# Designing a nanobody against a BrnT family toxin

The target is a bacterial BrnT family toxin: MAITYDFEWDPKKAQTNKMKHDVNFEEAATLFLDPMAMTIYDPEHSREEERWVTLGISKNSRLLLVCHTFHEKDLDAVTIRIFSSRKATKREVQEYGELK

The starting nanobody, numbered sequentially along its chain, is: QVQLVESGGGLVQAGGSLRLSCAASGRTSSLASIAWFRQAPGKEREFVAAVAFRIITVYADSVKGRFTISRDNAKNTVFLQMNSLKPEDTAVYYCAASEIYTGRYGPEYYDYWGQGTQVTVSS

Structure prediction before any mutation:
Amino acid sequence: MAITYDFEWDPKKAQTNKMKHDVNFEEAATLFLDPMAMTIYDPEHSREEERWVTLGISKNSRLLLVCHTFHEKDLDAVTIRIFSSRKATKREVQEYGELK
Amino acid sequence: QVQLVESGGGLVQAGGSLRLSCAASGRTSSLASIAWFRQAPGKEREFVAAVAFRIITVYADSVKGRFTISRDNAKNTVFLQMNSLKPEDTAVYYCAASEIYTGRYGPEYYDYWGQGTQVTVSS
């Protein structure tokens, strides 16, 4: 069954992220189209809400890490709120290549 | 570091209902996906249902509308409510979990497995 994803973010955080990391959130959202993307729980940033990180290749062929949440929207629909995104580290590149 | 224990299996008449439980213990906060699989005699293990990120539910086509996966508020137990059971649902049901979610539901994507609980549906 396919799940519909809607994306949202704070425009101020998006601008700050672009300045700091040279990644806009529109590109970050495209990671969720990567069939090899992987998502894990982010314990360091899961204080008031459960936060996750997704590692995947963007439509611009960059390996990115996206920090986000999942929220129910409707039956079969989920909202992803993006908080930050950056290019993958060397370790993260290795981790991405190690999964089948 | 994660242990899974299934319960709730048994013998039921066709058309009946059962509720399976999967109790997770250990380092459960890092689990991205908990799923149910089943294996009928002489067949390969097949995906039944999953909950990912504690809120996203996915079902195999063969069980949609009849089975409901849910999670309690404490996050340690996942349930599979099985209604309108058919003889074809007879199988050992396994709980499985993964710390990495990939959007794929083959058994090879799950690292932790329970020992299974038998469900038998008589005609």
């Amino acid at each position: 069954m396919a799940i519909t994803y809607d994306f949202e973010w704070d425009p101020k955080k998006a601008q700050t992220n672009k300045m700091k990391h040279d990644v806009n959130f529109e590109e970050a959202a495209t990671l969720f189209l990567d069939p090899m993307a992987m998502t894990i729980y982010d314990p360091e940033h899961s204080r008031e809400e459960e936060r996750w990180v997704t590692l995947g290749i963007s439509k611009n062929s960059r390996l990115l890490l996206v920090c986000h949440t999942f929220h129910e929207k409707d039956l079969d629909a989920v909202t992803i709120r993006i908080f930050s995104s950056r290019k993958a580290t060397k370790r993260e590149v290795q981790e991405y290549g190690e999964l089948k | 570091q994660v242990q899974l224990v299934e319960s709730g299996g048994g013998l039921v008449q066709a058309g009946g209902s059962l509720r399976l439980s999967c109790a997770a213990s250990g380092r459960t906060s890092s689990l991205a996906s908990i799923a149910w699989f089943r294996q009928a005699p002489g067949k390969e293990r097949e995906f039944v249902a999953a909950v990912a990120f504690r809120i996203i539910t996915v079902y195999a086509d063969s069980v949609k509308g009849r089975f409901t996966i849910s999670r309690d508020n404490a996050k340690n137990t996942v349930f599979l409510q099985m209604n309108s059971l058919k003889p074809e649902d007879t199988a050992v049901y396994y709980c499985a979990a993964s710390e990495i979610y990939t959007g794929r539901y083959g058994p090879e994507y799950y690292d932790y497995w329970g020992q299974g609980t038998q469900v038998t549906v008589s005609s």

All structures and effects on binding described here are computed rather than measured.

## 1. Ser30→Arg and Arg54→His

Adding Ser30→Arg in CDR1 and Arg54→His in CDR2 should make binding tighter. The binder's Ser30 only grazes the target's Tyr41, whereas the longer arginine lies against it. At position 54, a salt bridge to the target's Glu50 gives way to a hydrogen bond from histidine. Either change could supply the gain. Both are kept, and this mutant becomes the reference, the best design so far, on which the next is built.

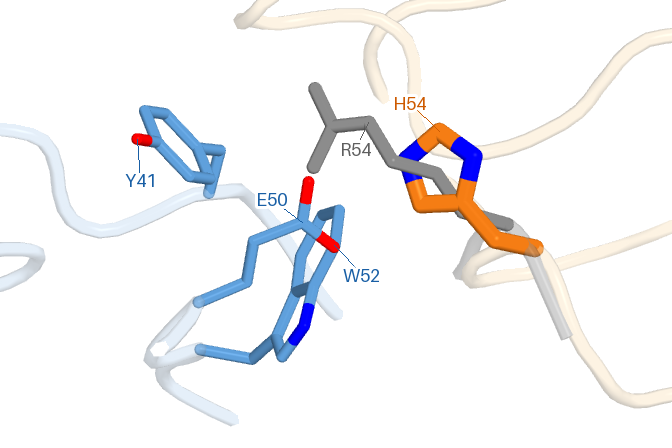
Arg54→His near the target's Tyr41, Glu50 and Trp52, with the old side chain in gray, the new one in orange and target residues in blue. Each close-up shows one of several predicted models, with close polar atoms joined by dashes; the description keeps to bonds found in a majority of the models.

## 2. Ser29→Glu, Thr102→Val and Gly103→Pro

Modelled with the target, the mutant carrying Ser29→Glu in CDR1 plus Thr102→Val and Gly103→Pro in CDR3 appears to bind more strongly. Glu29, like the serine, just brushes the target's Tyr41. Val102 replaces a loosely touching threonine with a nonpolar surface against the target's Met38, and Pro103 meets the target's Pro35 where glycine had no steady partner.

The binder's Ile100 and Tyr101 also settle against the target's Met38 and Thr39, respectively, so proline may be steadying the loop. All three mutations go forward.

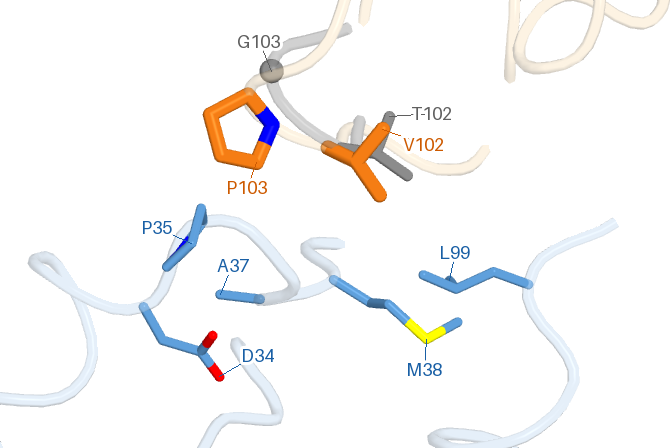
Thr102→Val and Gly103→Pro beside the target's Pro35, Ala37, Met38 and Leu99.

## 3. His54→Arg and Pro103→Asn

The predicted effect of His54→Arg in CDR2 with Pro103→Asn in CDR3 is to reduce binding. Arginine restores the salt bridge to the target's Glu50, which histidine only skims in the current reference. The polar Asn103, however, gives up most of proline's contact with the target's Pro35. That loss may outweigh the salt bridge, though the two are not separated. The reference stands.

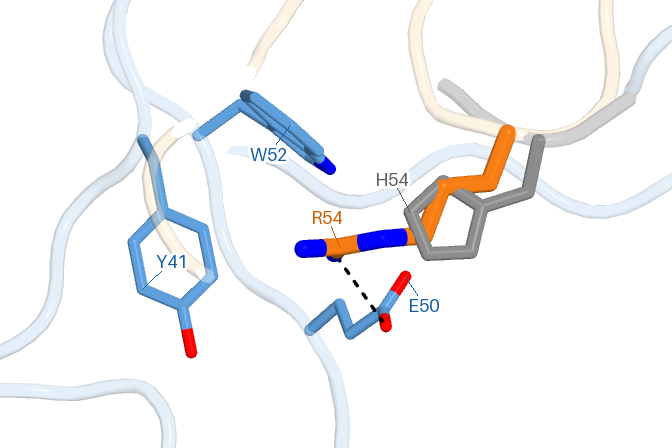
His54→Arg with the target's Tyr41, Glu50 and Trp52.

## 4. Glu29→Ser and Arg30→Tyr

After Glu29→Ser and Arg30→Tyr in CDR1, the binder is expected to hold the target more tightly than the reference does. Position 29 remains marginal to the target's Tyr41. Arg30 by now only grazes the target's Tyr41 and Pro43, while tyrosine rests against both, a natural setting for a flat aromatic ring. Both mutations enter the reference.

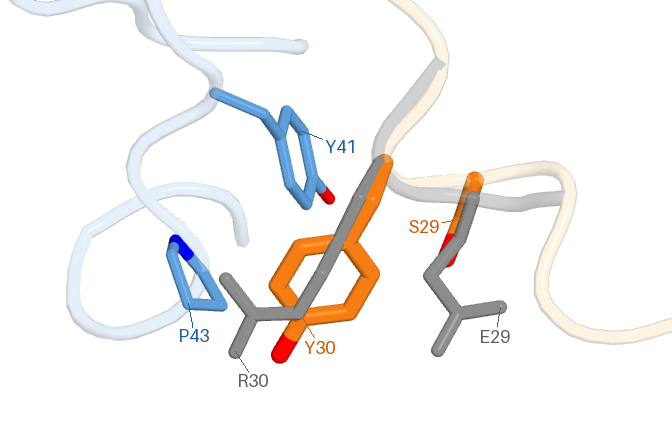
Arg30→Tyr and Glu29→Ser next to the target's Tyr41 and Pro43.

## 5. Ser33→Ala

Between Ser33→Ala in CDR1 and the reference, the predicted advantage goes to the reference. Neither side chain has a steady contact with the target, yet the binder's Tyr101 loses its packing against the target's Thr39. The serine hydroxyl may help position CDR3, although the contacts do not show how. Ser33 stays.

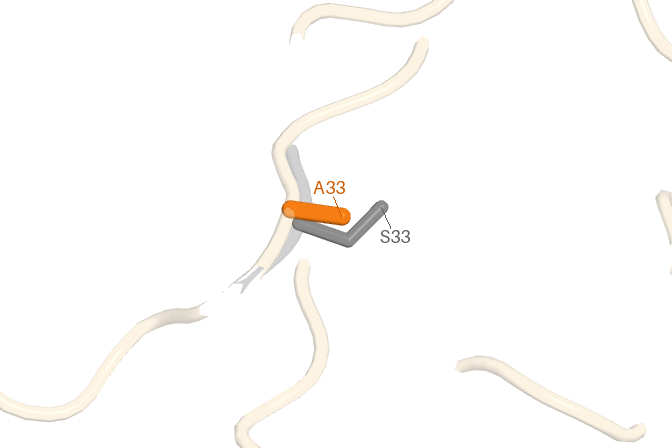
Ser33→Ala, with no target residue close enough to be drawn.

## 6. Phe53→Pro, Pro103→Tyr and Tyr109→His

In the calculation, Phe53→Pro in CDR2 with Pro103→Tyr and Tyr109→His in CDR3 hurts binding badly. The mutant cannot be placed reliably on the target, so only the old contacts can be read. Phe53 lies against the target's Thr39, Trp52 and Phe70, Pro103 meets its Pro35, and Tyr109 rests on its Lys100 and hydrogen-bonds to that residue's backbone. With three sites disturbed, no single mutation can be blamed. None is kept.

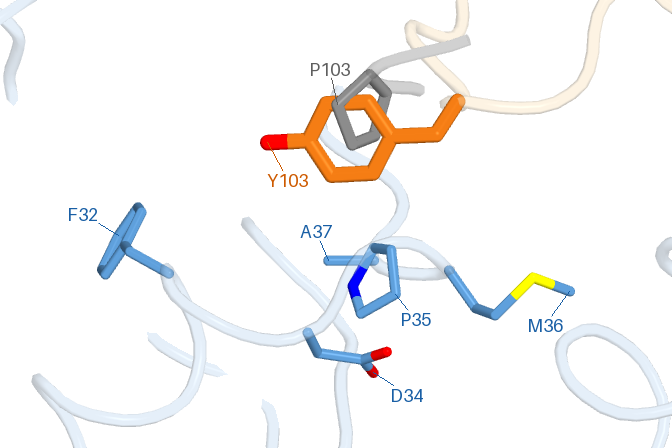
Pro103→Tyr beside the target's Phe32, Asp34, Pro35, Met36 and Ala37.

## 7. Tyr30→Arg

Putting Tyr30→Arg into CDR1 should weaken binding. Tyrosine's close fit against the target's Tyr41 and Pro43 dwindles to a light touch. This mutant isolates position 30 and supports the idea that a rigid ring covers this patch better than a flexible, charged chain. Tyr30 remains.

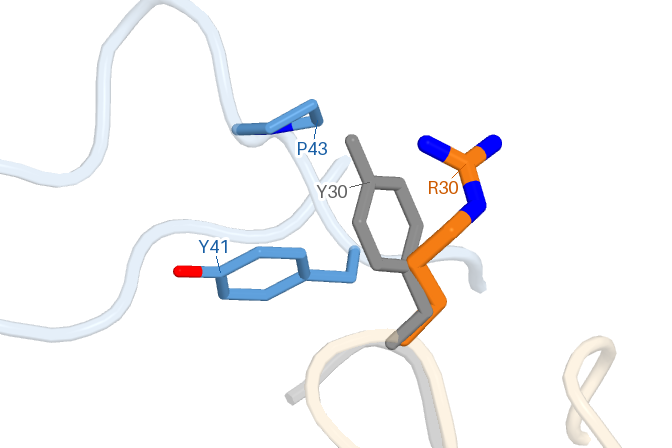
Tyr30→Arg against the target's Tyr41 and Pro43.

## 8. Tyr101→Arg

Modelled in the complex, the CDR3 mutant Tyr101→Arg looks like a much weaker binder. Tyr101 lies against Thr39, in a target strand, and the two share a backbone-to-backbone hydrogen bond. Arginine could in principle make the same bond, yet no dependable binding mode emerges. The ring may be what holds the backbone in place. The mutation is dropped.

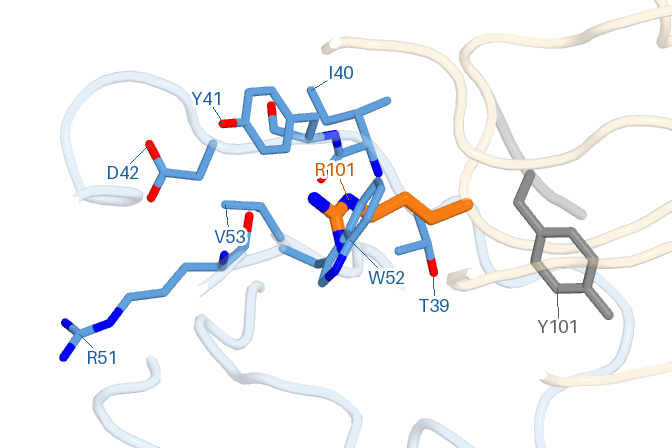
Tyr101→Arg, superimposed on the reference pose, near the target's Thr39, Ile40, Tyr41 and Trp52.

## 9. Phe53→Trp

What Phe53→Trp in CDR2 does to predicted binding is to cut it sharply. Tryptophan reaches the same target residues, Thr39, Trp52 and Phe70, but the binder's Ile56 loses its contact with Phe70. The larger ring probably crowds a site that phenylalanine already fills, though one lost contact hardly explains so large a drop. Phe53 is retained.

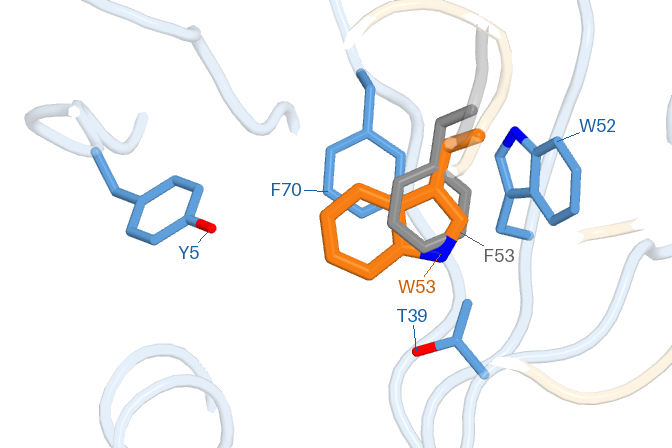
Phe53→Trp among the target's Tyr5, Thr39, Trp52 and Phe70.

## 10. Ile56→Met and Tyr101→Phe

With Ile56→Met in CDR2 and Tyr101→Phe in CDR3, the binder is predicted to hold on more loosely than the reference. Methionine keeps the target's Ile3 and Val78 but loses Phe70, perhaps because it lacks isoleucine's branched shape. Phe101 preserves both the backbone bond and the packing at the target's Thr39. The visible loss is at position 56, but the missing tyrosine hydroxyl could also matter. Neither mutation is kept.

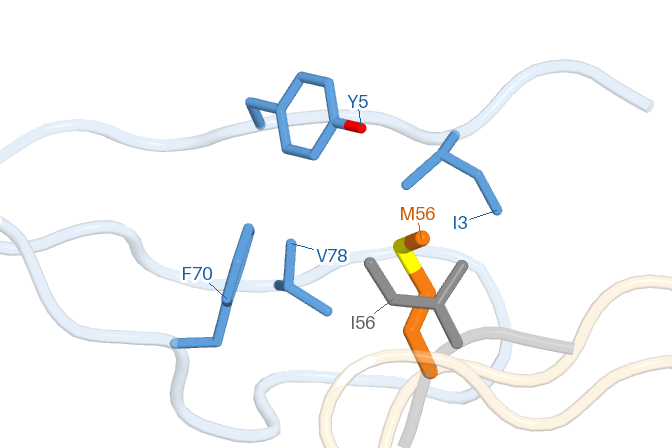
Ile56→Met with the target's Ile3, Tyr5, Phe70 and Val78.

## 11. Tyr101→Thr and Tyr109→Trp

Comparing Tyr101→Thr plus Tyr109→Trp, both in CDR3, with the reference, the prediction favors the reference by a wide margin. The mutant's placement on the target is uncertain. Threonine removes the ring beside the target's Thr39, while tryptophan enlarges the one beside its Lys100. The result fits a need for a ring at 101, but leaves Trp109 unresolved. Both tyrosines stay.

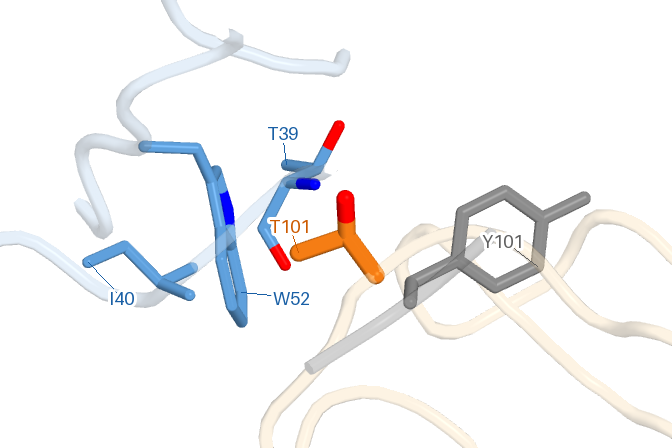
Tyr101→Thr, overlaid on the reference pose, with the target's Thr39, Ile40 and Trp52.

## 12. Glu108→Tyr

As computed, Glu108→Tyr in CDR3 neither helps nor hurts binding appreciably. Glu108 lies against the target's C-terminal Lys100 and makes a backbone hydrogen bond with it, whereas tyrosine merely brushes the target's Leu99. Meanwhile the binder's Arg104 gains a hydrogen bond to the Lys100 backbone, which may offset the loss. The reference keeps Glu108.

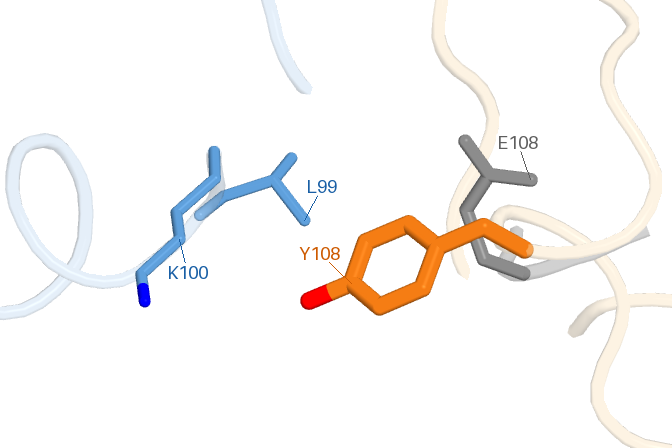
Glu108→Tyr near the target's Leu99 and Lys100.

## 13. Tyr101→Asn

Introducing Tyr101→Asn in CDR3 should make binding far weaker. Where tyrosine both hydrogen-bonds to the target's Thr39 and rests against it, the asparagine mutant has no trustworthy placement at all. A small polar side chain does no better than a long charged one, again suggesting that the ring matters. The reference is unchanged.

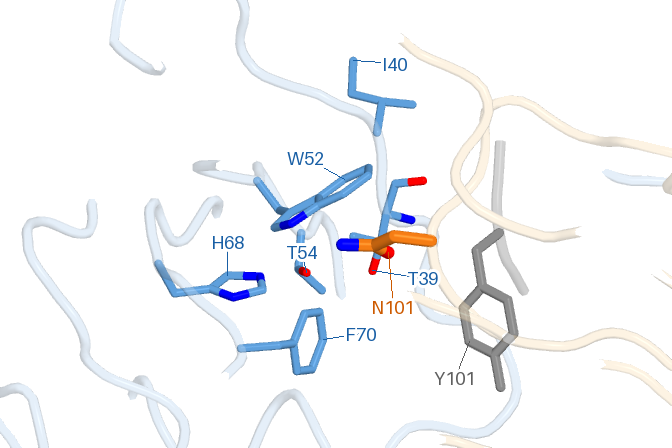
Tyr101→Asn, laid over the reference pose, near the target's Thr39, Trp52, His68 and Phe70.

## 14. Ala52→Val and Tyr59→Arg

The CDR2 mutant with Ala52→Val and Tyr59→Arg comes out of the modelling as an apparently stronger binder. Neither original residue steadily touches the target. Val52 does not either, and Arg59 only grazes the target's Met1. The new packing appears elsewhere, with the binder's framework Phe47 against Met1 and its Val58 against the target's Ile3. A small shift toward the target's N-terminus could explain this, but which mutation causes it is unclear. Both are carried forward.

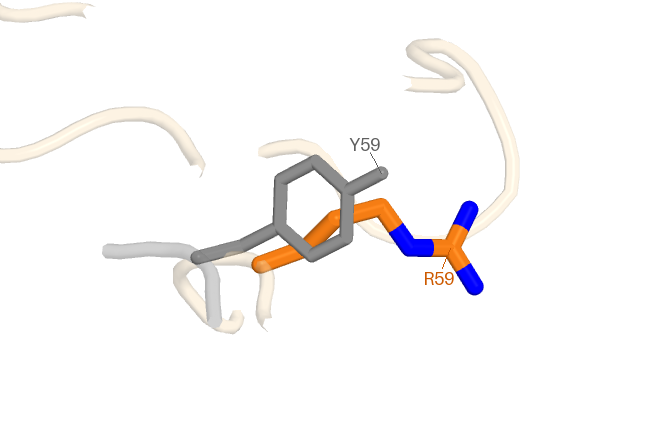
Tyr59→Arg, with no target residue near enough to appear.

## 15. Tyr30→Val and Arg104→Val

The expected effect of Tyr30→Val in CDR1 with Arg104→Val in CDR3 is a large loss of binding. The model finds no convincing arrangement for the complex. Valine lacks the ring that covers the target's Tyr41 and Pro43, and it cannot reproduce Arg104's hydrogen bond, which in this reference goes to the backbone of the target's Pro35. Either loss could be responsible, and both mutations are discarded.

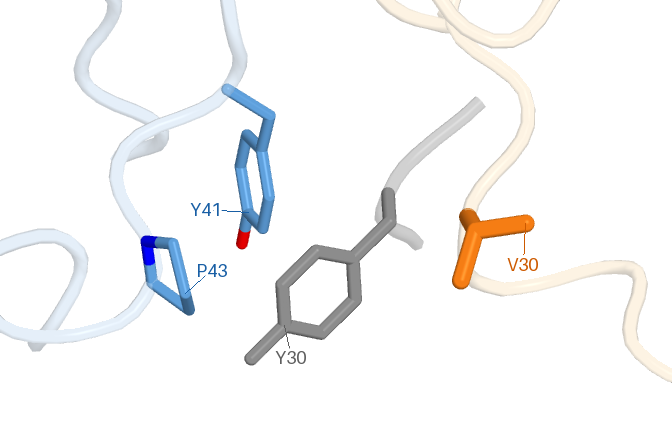
Tyr30→Val beside the target's Tyr41 and Pro43.

## 16. Ser29→Tyr and Tyr101→His

After Ser29→Tyr in CDR1 and Tyr101→His in CDR3, the predicted grip on the target is much looser than the reference's. No reliable complex is obtained. Ser29 only skims the target's Tyr41, so the earlier mutants make the change beside the target's Thr39 the likelier cause. Histidine's smaller, more polar ring may be a poor substitute there, although the bulk of Tyr29 could contribute. Neither is kept.

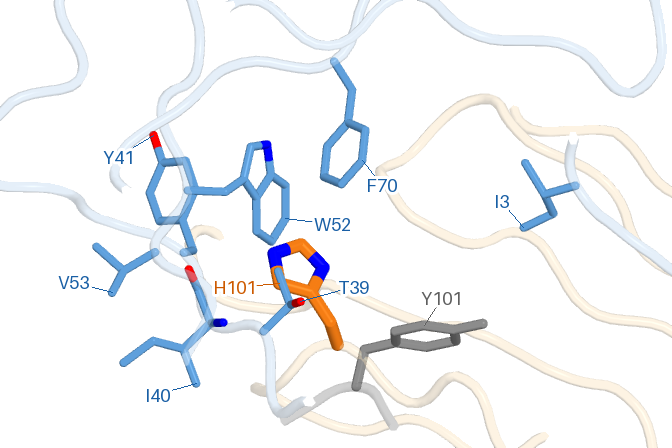
Tyr101→His, superimposed on the reference pose, with the target's Thr39, Tyr41, Trp52 and Phe70.

## 17. Ile100→His and Pro103→Phe

Set against the CDR3 pair Ile100→His and Pro103→Phe, the reference has a large predicted advantage. This mutant also cannot be positioned with confidence. Ile100 sits against the target's Met38 and Ile40, a nonpolar surface that would suit histidine poorly. Phenylalanine replaces the compact proline at the target's Pro35 and removes its backbone constraint. The two effects cannot be disentangled, and the reference stands.

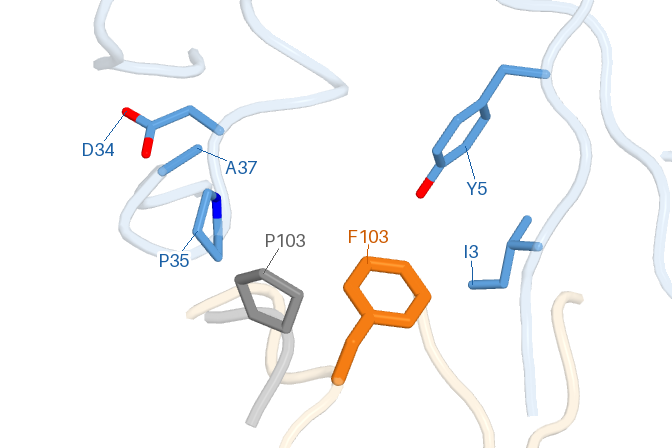
Pro103→Phe, overlaid on the reference pose, near the target's Asp34, Pro35 and Ala37.

## 18. Ile55→Phe

By calculation, Ile55→Phe in CDR2 helps binding. Both side chains lie along the target strand bearing Phe70, His71 and Glu72. With the partners unchanged, the gain plausibly comes from the broader ring covering them more fully. Phe55 is kept.

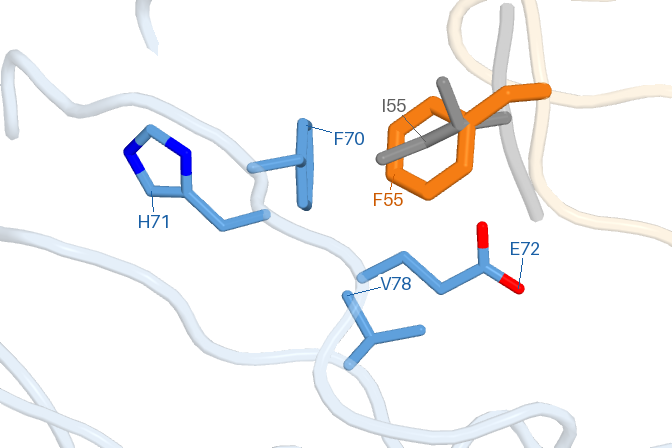
Ile55→Phe alongside the target's Phe70, His71, Glu72 and Val78.

## The resulting design

The Ile55→Phe mutant is the best design overall: QVQLVESGGGLVQAGGSLRLSCAASGRTSYLASIAWFRQAPGKEREFVAAVVFHFITVRADSVKGRFTISRDNAKNTVFLQMNSLKPEDTAVYYCAASEIYVPRYGPEYYDYWGQGTQVTVSS

It differs from the start by Ser30→Tyr, Ala52→Val, Arg54→His, Ile55→Phe, Tyr59→Arg, Thr102→Val and Gly103→Pro. Its interface is modelled with confidence, and its predicted binding is far better than the starting nanobody's.

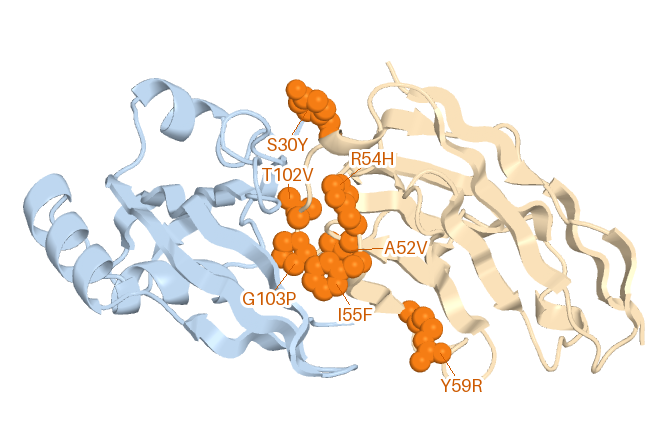
The final complex, with the target in pale blue, the binder in pale orange and side chains that differ from the start as orange spheres.

## What the target wants from a binder

The predictions favor well-fitted aromatic and nonpolar side chains along the target's strands. In CDR3, they favor Tyr101, lying against the target's Thr39 and bonded to its backbone. Of the replacements tried, only phenylalanine preserves that arrangement. Around it, Ile100 and Val102 cover the target's Met38, Ile40 and Leu99, and Pro103 meets its Pro35, though these three are never tested singly.

In CDR2, the models prefer phenylalanine at 53, against the target's Thr39, Trp52 and Phe70, and again at 55, along Phe70 to Glu72. A branched Ile56 suits the target's Ile3, Phe70 and Val78, while the binder's Phe47 and Val58 extend the surface to the target's Met1. In CDR1, tyrosine is favored over arginine at 30, where it ends up chiefly against the target's Pro43, and Ser33 is worth keeping despite having no steady contact.

Polar contacts complete the modelled interface. The target's Glu50 pairs with the binder's His54 and framework Lys75, and its Lys100 with the binder's Tyr109 and Asp111. Position 108 tolerates either glutamate or tyrosine.

The predictions argue most clearly against arginine or asparagine at 101 and tryptophan at 53. They also caution against replacing Pro103, since every mutant that does so fares worse, albeit always alongside other mutations.